Mutating a nanobody against a Chryseobacterium DUF2442 protein

The target is a DUF2442 domain-containing protein from Chryseobacterium. The site considered here spans several strands and neighboring loops, with a mix of acidic, polar and hydrophobic side chains.

Target sequence: MKSFDIKEIIGNKGKIVFDDLSTIDISLGIENNIDNLKEDLLQVELVNGNLLDVGWNPSFDIEGYFNVCVIKDYDWMGPFYLKKCNQWNDLNELIKEAIKFNLEK

Starting nanobody (VHH): QVQLQESGGGLVQAGGSLRLSCAASGIFFSLNAVAWYRQTPGKQRERIAIIRPSGSIVYVDSVKGRFTISRDDAKNTMYLQMNSLIPEDTAVYYCNLGAKVGGVFEDFWGRGTQVTVSS

Folding the sequences together gives this model.
Amino acid sequence: MKSFDIKEIIGNKGKIVFDDLSTIDISLGIENNIDNLKEDLLQVELVNGNLLDVGWNPSFDIEGYFNVCVIKDYDWMGPFYLKKCNQWNDLNELIKEAIKFNLEK
Amino acid sequence: QVQLQESGGGLVQAGGSLRLSCAASGIFFSLNAVAWYRQTPGKQRERIAIIRPSGSIVYVDSVKGRFTISRDDAKNTMYLQMNSLIPEDTAVYYCNLGAKVGGVFEDFWGRGTQVTVSS
């Protein structure tokens, strides 16, 4: 896989607020993309009003992690889904899992 | 330092109108979720209107058609136009901003402004 297909992953399950993930060449690995790895990578308003949010934290830090979270109805006191990873393949699976988890609630 | 300041509350007769304002400093409304909450004595604080980052606006049923949330990005100010007020609208009204700051999701709150609707 050379890039994420966020439009396909989301389909009709949400509205993309912004998407900086689809432009990253993930075949280059984490180290060669570090200048693109910031805390605001993907934000989607899911059909039930929850927010899917993906970012890398700390920004531009090789020792950082992807955070994948779903926040219920913009109640910022805590996400109802939160998982971390540091590999592109894991990120792809976490995004799909977060959407599935949100829709089954 | 993020600060939210509400204004425009007061005493009004039933059927009347008020416009609440919330000015922000230290953060922009235009990039974040912004909302109005209210709290009546003995009850938990309730969200009555929100503008989501997507631009979508949601109201609770009790205020639909009577209240309008809006924002002026140039002034970094959010508003709540409240029409056809009823005594049940009596509450402290709070401005709320939800934002991602330093990788962490946080709520910011104003001090609140009292609205009292007399019968």

All structures and binding effects come from evaluating computer-generated complexes, and none is measured. Residues are numbered sequentially along each chain, without an antibody numbering scheme. Every mutation is in the binder, and each candidate is made from and compared with the reference, the best design so far.

1. Problem: What does Pro53Glu + Gly98Phe, in CDR2 and CDR3, do to the starting design? Solution: The candidate ranks lower. Neither it nor the start can be placed reliably on the target, so contacts cannot explain the result. The start remains the reference.

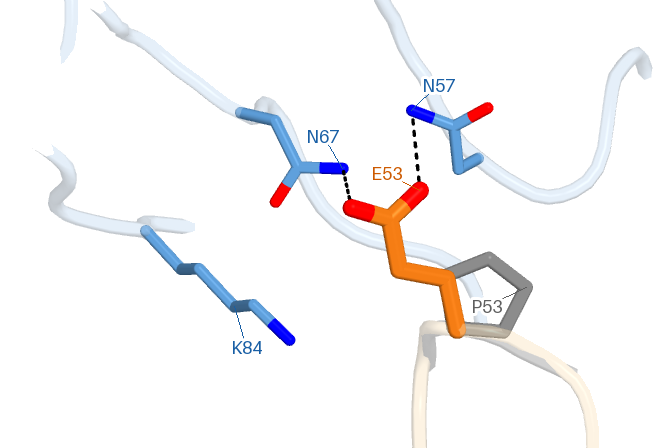
Pro53Glu near target Asn57, Asn67 and Lys84, with the old binder overlaid on the new pose; the old side chain is gray, the new one orange and target residues blue. Here and below, any dashes link polar atoms that lie close in one sampled model; a bond that most other predictions lack is treated as absent in the text.

2. Problem: How does Ser56Gly + Lys100Thr, in CDR2 and CDR3, fare? Solution: Predicted binding is weaker, and the pair is dropped. It adds backbone flexibility and removes a positive charge, but both poses are uncertain and neither mutation can be singled out.

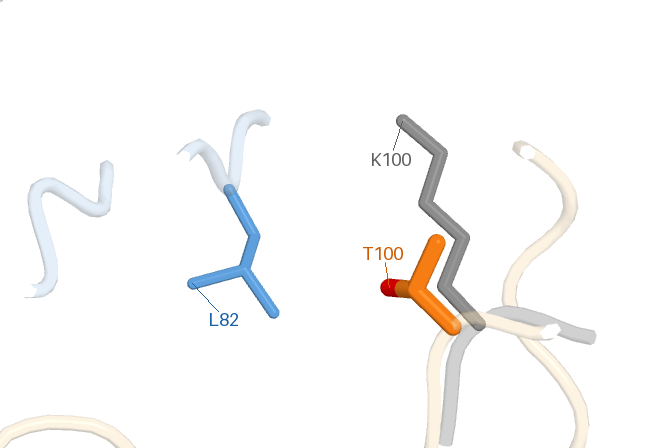
Lys100Thr near target Leu82, with the old binder overlaid on the new pose.

3. Problem: What follows from Phe29Ser in CDR1? Solution: The modelled interface improves greatly, and this becomes the reference. Binder Ser29 makes no consistent target contact, so no direct interaction explains the gain. Removing the bulky ring may relieve an obstruction or let the loop settle differently.

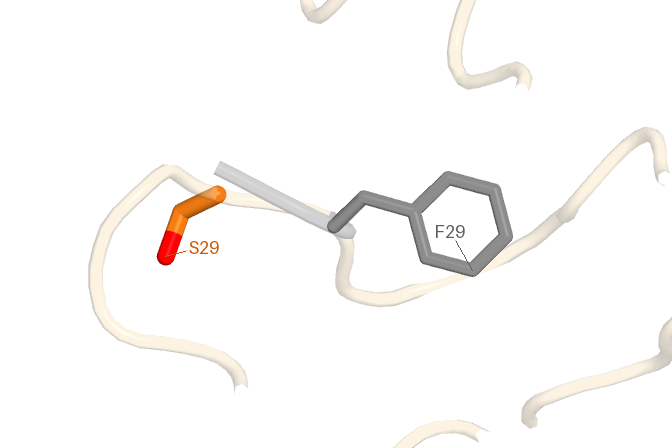
Phe29Ser, with the old binder overlaid on the new pose and no target residue close enough to draw.

4. Problem: What is the effect of Arg52Leu in CDR2? Solution: It is computed to be strongly unfavorable and is not kept. The arginine only grazes target Glu45, Gly49 and Tyr74. Leucine rests against that tyrosine, while binder Phe105 loses its packing with target Leu51. Losing a positive charge near the glutamate may matter more than the light contacts suggest.

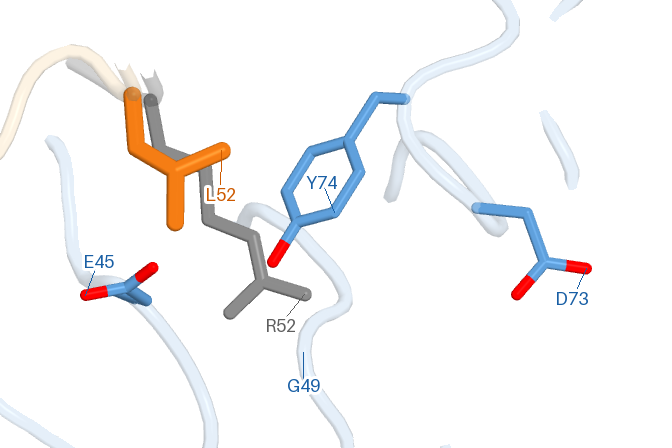
Arg52Leu beside target Glu45, Gly49, Asp73 and Tyr74.

5. Problem: How does Ser54Thr + Gly103Ala, in CDR2 and CDR3, compare? Solution: It ranks far lower, so the reference stands. Threonine keeps serine's hydrogen bond to target Glu45 and adds contact with target Lys15. Alanine presses against target Asn57, which glycine only brushes. However, binder Lys100 loses its packing with target Glu39 and its salt bridge to target Asp40. Either added methyl group could be shifting the loops.

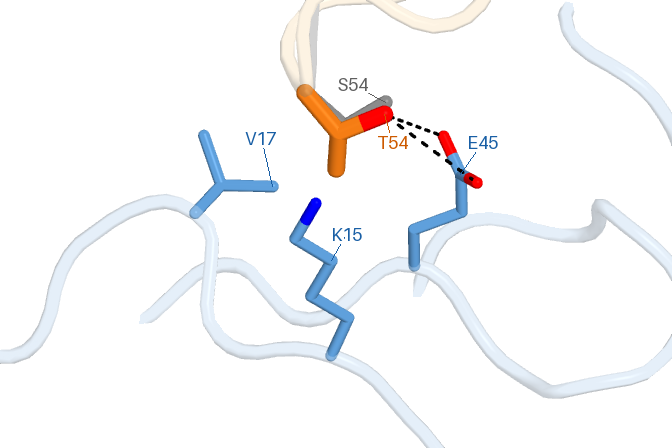
Ser54Thr beside target Lys15, Val17 and Glu45.

6. Problem: What happens with Arg52Phe in CDR2? Solution: Predicted binding is much weaker, and arginine stays. Its light contacts around target Glu45 give way to an uncertain pose. As with leucine, a hydrophobic group seems a poor substitute for a flexible, positive side chain.

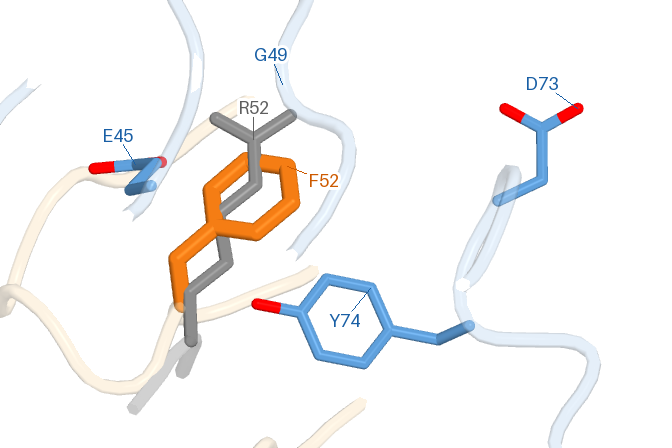
Arg52Phe with target Glu45, Gly49, Asp73 and Tyr74.

7. Problem: What does Lys100Tyr do in CDR3? Solution: The predicted effect is strongly negative, and lysine is retained. In the reference it forms salt bridges with target Asp40 and Asp53 and a hydrogen bond to the backbone of target Glu39. Neutral tyrosine cannot replace those charge pairs, which probably explains why the candidate has no dependable pose.

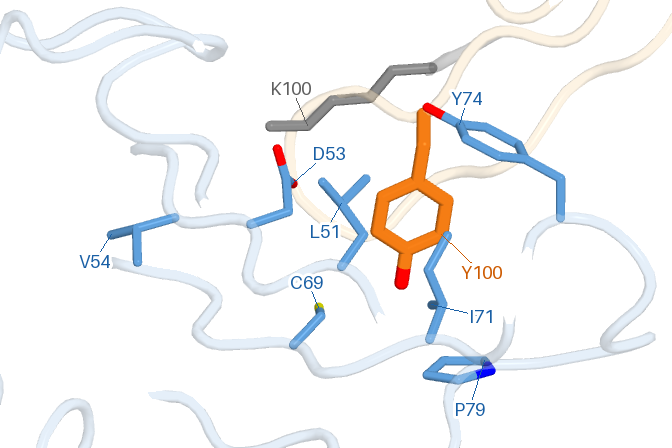
Lys100Tyr with target Leu51, Asp53, Cys69, Ile71 and Tyr74 among the residues drawn.

8. Problem: Where does Arg52Tyr + Val104Glu, in CDR2 and CDR3, rank? Solution: It ranks far lower and is discarded. The arginine near target Glu45 is lost, a valine without stable contacts becomes acidic, and the pose is unresolved. This fits the earlier arginine replacements, though the two mutations cannot be separated.

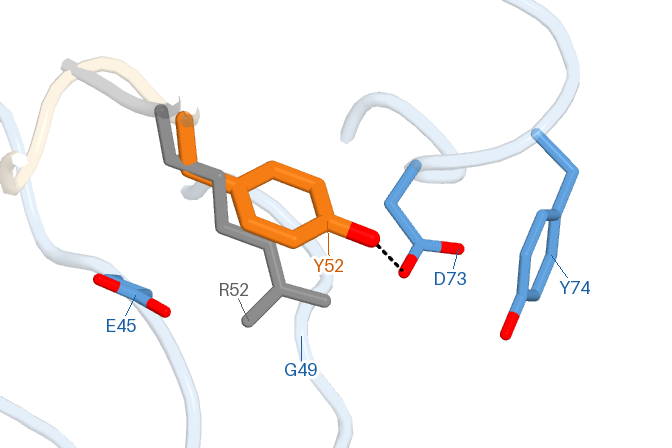
Arg52Tyr near target Glu45, Gly49, Asp73 and Tyr74.

9. Problem: What comes of Glu106Val + Asp107Glu in CDR3? Solution: Predicted binding is stronger, and both mutations enter the reference. Valine keeps a faint contact with target Met77 and also skims target Trp76. Binder Glu107 lies against that tryptophan, as the aspartate does, while binder Phe105 loses packing with target Leu51. These contacts do not reveal which mutation helps.

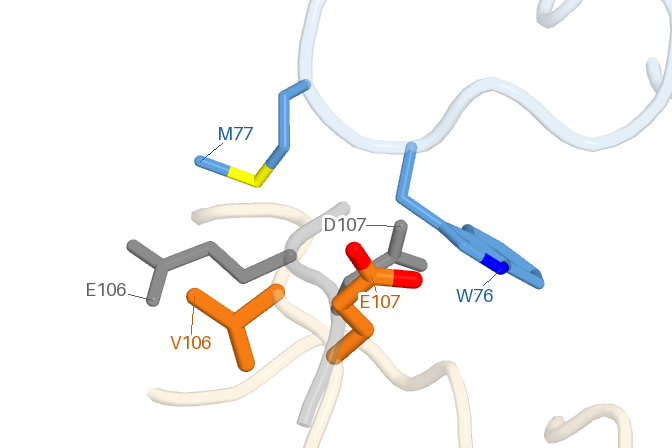
Glu106Val + Asp107Glu beside target Trp76 and Met77.

10. Problem: How does the interface respond to Ile50Phe + Gly98Ile, in CDR2 and CDR3? Solution: Predicted binding is about the same, so the reference holds. Both new side chains lean on target Trp76. Binder Arg52 gains a salt bridge to target Asp73, and binder Ser29 a hydrogen bond to target Glu39. Meanwhile binder positions 33, 50, 52 and 53 lose their packing with target Tyr74, so gains and losses appear to cancel.

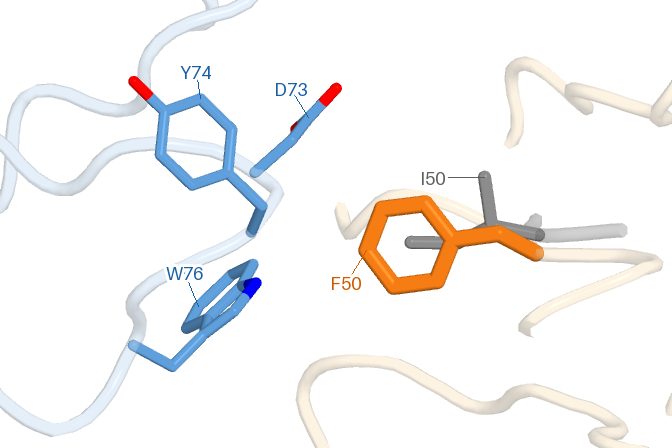
Ile50Phe with target Asp73, Tyr74 and Trp76.

11. Problem: What is predicted for Gly103Asp + Val106Tyr in CDR3? Solution: The modelled interface deteriorates sharply, and neither mutation is kept. In the reference, the glycine makes a backbone hydrogen bond to target Glu39, and the valine only skims the target. The candidate cannot be placed with confidence. Aspartate might repel that glutamate or strain the loop, but the bulky tyrosine could also contribute.

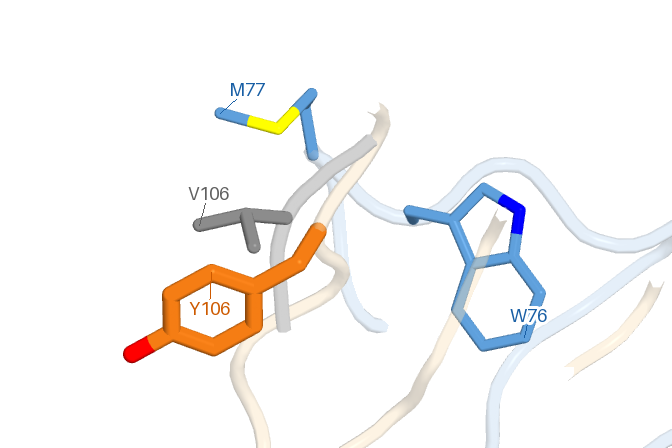
Val106Tyr near target Trp76 and Met77, with the candidate overlaid on the earlier pose.

12. Problem: What does Leu31Ile change in CDR1? Solution: The ranking is essentially unchanged, and leucine stays. It sits against target Phe18, Asp40 and Gln43, whereas isoleucine has no lasting contact. Gains elsewhere may compensate: binder Pro53 meets target Leu51, binder Glu107 meets target Met77, and binder Gly102 makes a backbone hydrogen bond to target Asn57.

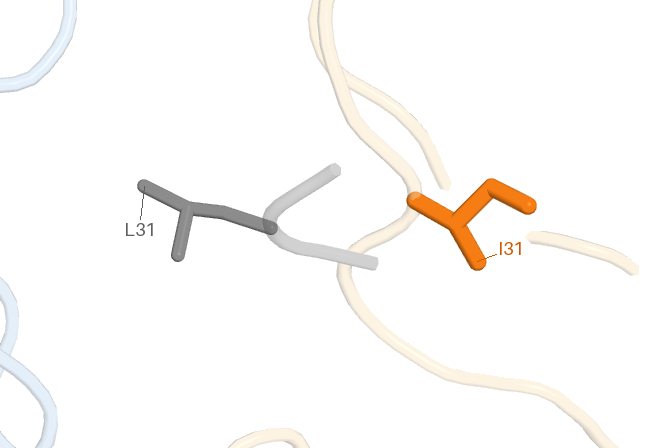
Leu31Ile, with the old binder overlaid on the new pose and no target residue within drawing range.

13. Problem: How does Gly98Tyr in CDR3 fare? Solution: It is computed to be highly unfavorable and is dropped. Glycine lightly touches target Trp76, while tyrosine reaches target Ile71. Binder Arg47 and Arg52 gain contacts, but binder Ala33 and Pro53 lose their packing with target Tyr74, and the alanine also leaves target Trp76. The large ring seems to disturb the fit around these aromatics.

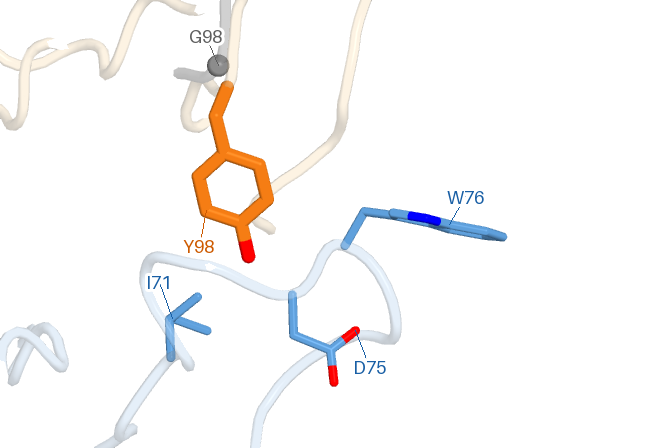
Gly98Tyr beside target Ile71, Asp75 and Trp76.

14. Problem: What results from Leu31Asp in CDR1? Solution: Predicted binding is far weaker, leaving the reference in place. Leucine's packing with target Phe18, Asp40 and Gln43 gives way to an uncertain pose. Unlike isoleucine, aspartate brings a negative charge, which plausibly suits neither the aromatic ring nor the neighboring acid.

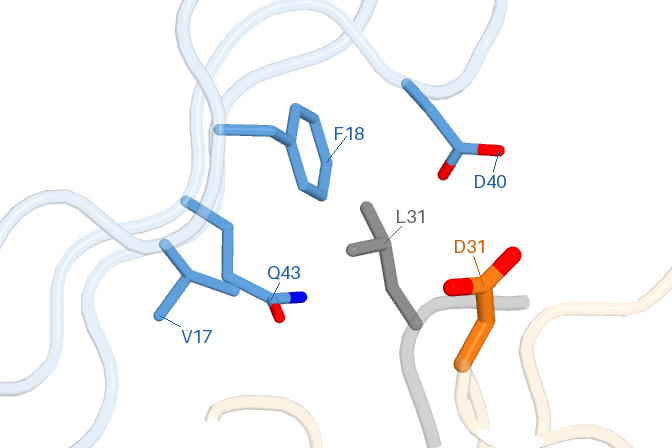
Leu31Asp with target Val17, Phe18, Asp40 and Gln43.

15. Problem: What does Arg52His + Ser54Glu do in CDR2? Solution: The candidate ranks much lower and is set aside. In the reference, the arginine lies against target Gly49 and Tyr74, and the serine hydrogen-bonds to target Glu45. No reliable pose remains after mutation. Both changes make the loop less positive near that glutamate, so either could be responsible.

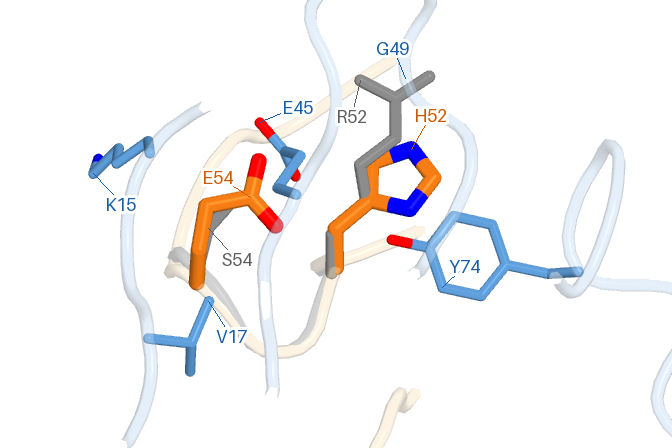
Arg52His + Ser54Glu near target Lys15, Val17, Glu45, Gly49 and Tyr74, with the candidate overlaid on the earlier pose.

16. Problem: What about Ser54Asp alone in CDR2? Solution: The predicted effect is large and negative, so serine remains. A hydroxyl that can donate a hydrogen bond to target Glu45 becomes a carboxylate, and the binder's placement turns uncertain. Repulsion between the two acids is a likely cause.

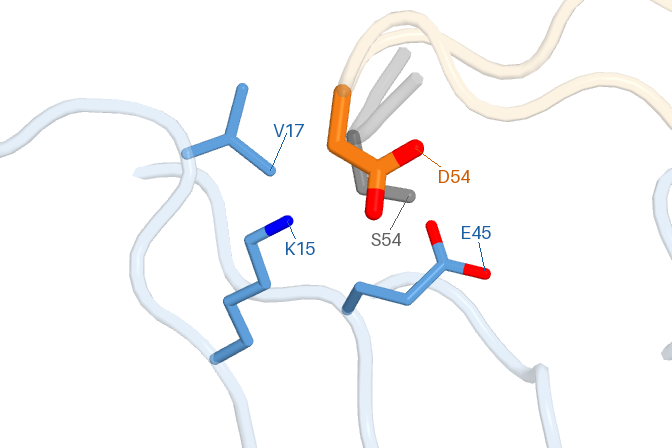
Ser54Asp beside target Lys15, Val17 and Glu45.

17. Problem: How does Val106Glu in CDR3 compare? Solution: The modelled interface improves, and this becomes the reference. The restored glutamate, like valine, only brushes target Trp76 and Met77. Elsewhere, binder Gly102 gains a backbone hydrogen bond to target Asn57, and binder Gly103 gains them to target Asn57 and Asn67, although binder Phe105 loses packing with target Cys69. The benefit may come from how the loop sits.

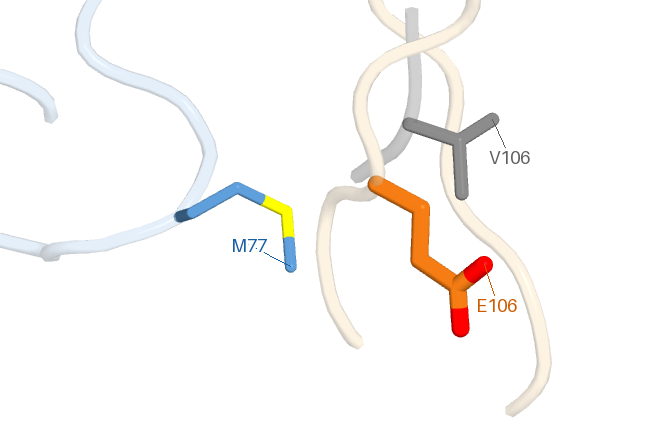
Val106Glu beside target Met77.

18. Problem: What is the effect of Phe105Ile in CDR3? Solution: Predicted binding is much weaker, and phenylalanine is retained. Both side chains contact target Asp53, Ile71 and Trp76, though binder Glu107 loses its packing with target Met77. That difference hardly explains so large a drop. The broad aromatic ring may fill this surface better than a smaller, branched side chain.

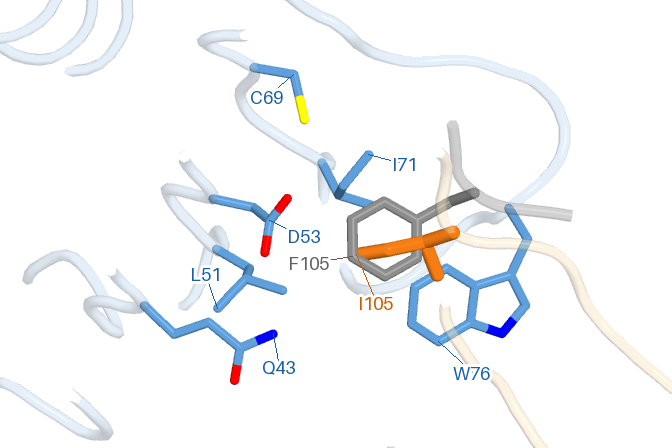
Phe105Ile among target Gln43, Leu51, Asp53, Cys69, Ile71 and Trp76.

The best design overall is candidate 17, which ranks far higher than the start and has a confidently modelled interface. It carries Phe29Ser + Asp107Glu. Because it differs from candidate 3 only by Asp107Glu, that mutation accounts for the predicted gain between them, perhaps because the longer side chain reaches target Met77 as well as target Trp76.

Final sequence: QVQLQESGGGLVQAGGSLRLSCAASGIFSSLNAVAWYRQTPGKQRERIAIIRPSGSIVYVDSVKGRFTISRDDAKNTMYLQMNSLIPEDTAVYYCNLGAKVGGVFEEFWGRGTQVTVSS

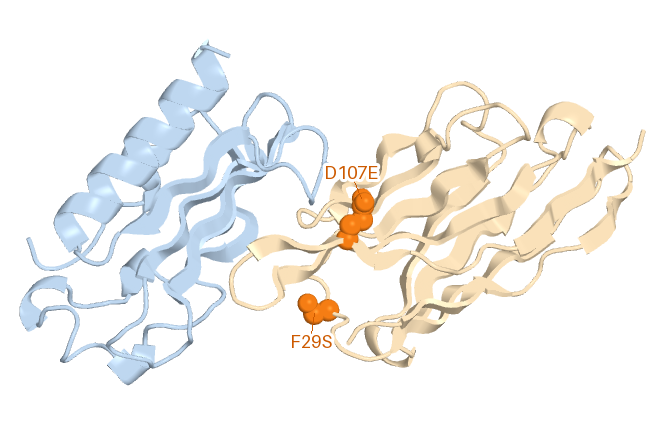
The whole final complex, with the target pale blue, the binder pale orange and the side chains that differ from the start as orange spheres.

Against this target, the predictions favor positive charges and hydrogen-bond donors facing the acidic residues. Binder Lys100 pairs with target Asp40 and Asp53, while binder Arg52 and the small hydroxyl side chain of binder Ser54 engage target Glu45. Binder Arg47, an untested framework residue, pairs with target Asp73.

They also favor close packing on the hydrophobic surface. Binder position 105 does best with an aromatic ring against target Ile71 and Trp76, with glutamate nearby at binder position 107. Binder Ala33, Ile50 and Pro53 gather around target Tyr74, and binder position 31 accepts leucine or isoleucine. Binder Gly102 and Gly103 supply backbone hydrogen bonds and seem worth keeping, although the latter is mutated only in pairs and the former not at all. Despite little direct contact, serine is preferred to phenylalanine at binder position 29, and glutamate to valine at 106.

The predictions disfavor replacing binder Arg52 or Lys100, putting aspartate at binder position 31 or 54, introducing tyrosine at binder position 98, and trading the ring of binder Phe105 for isoleucine.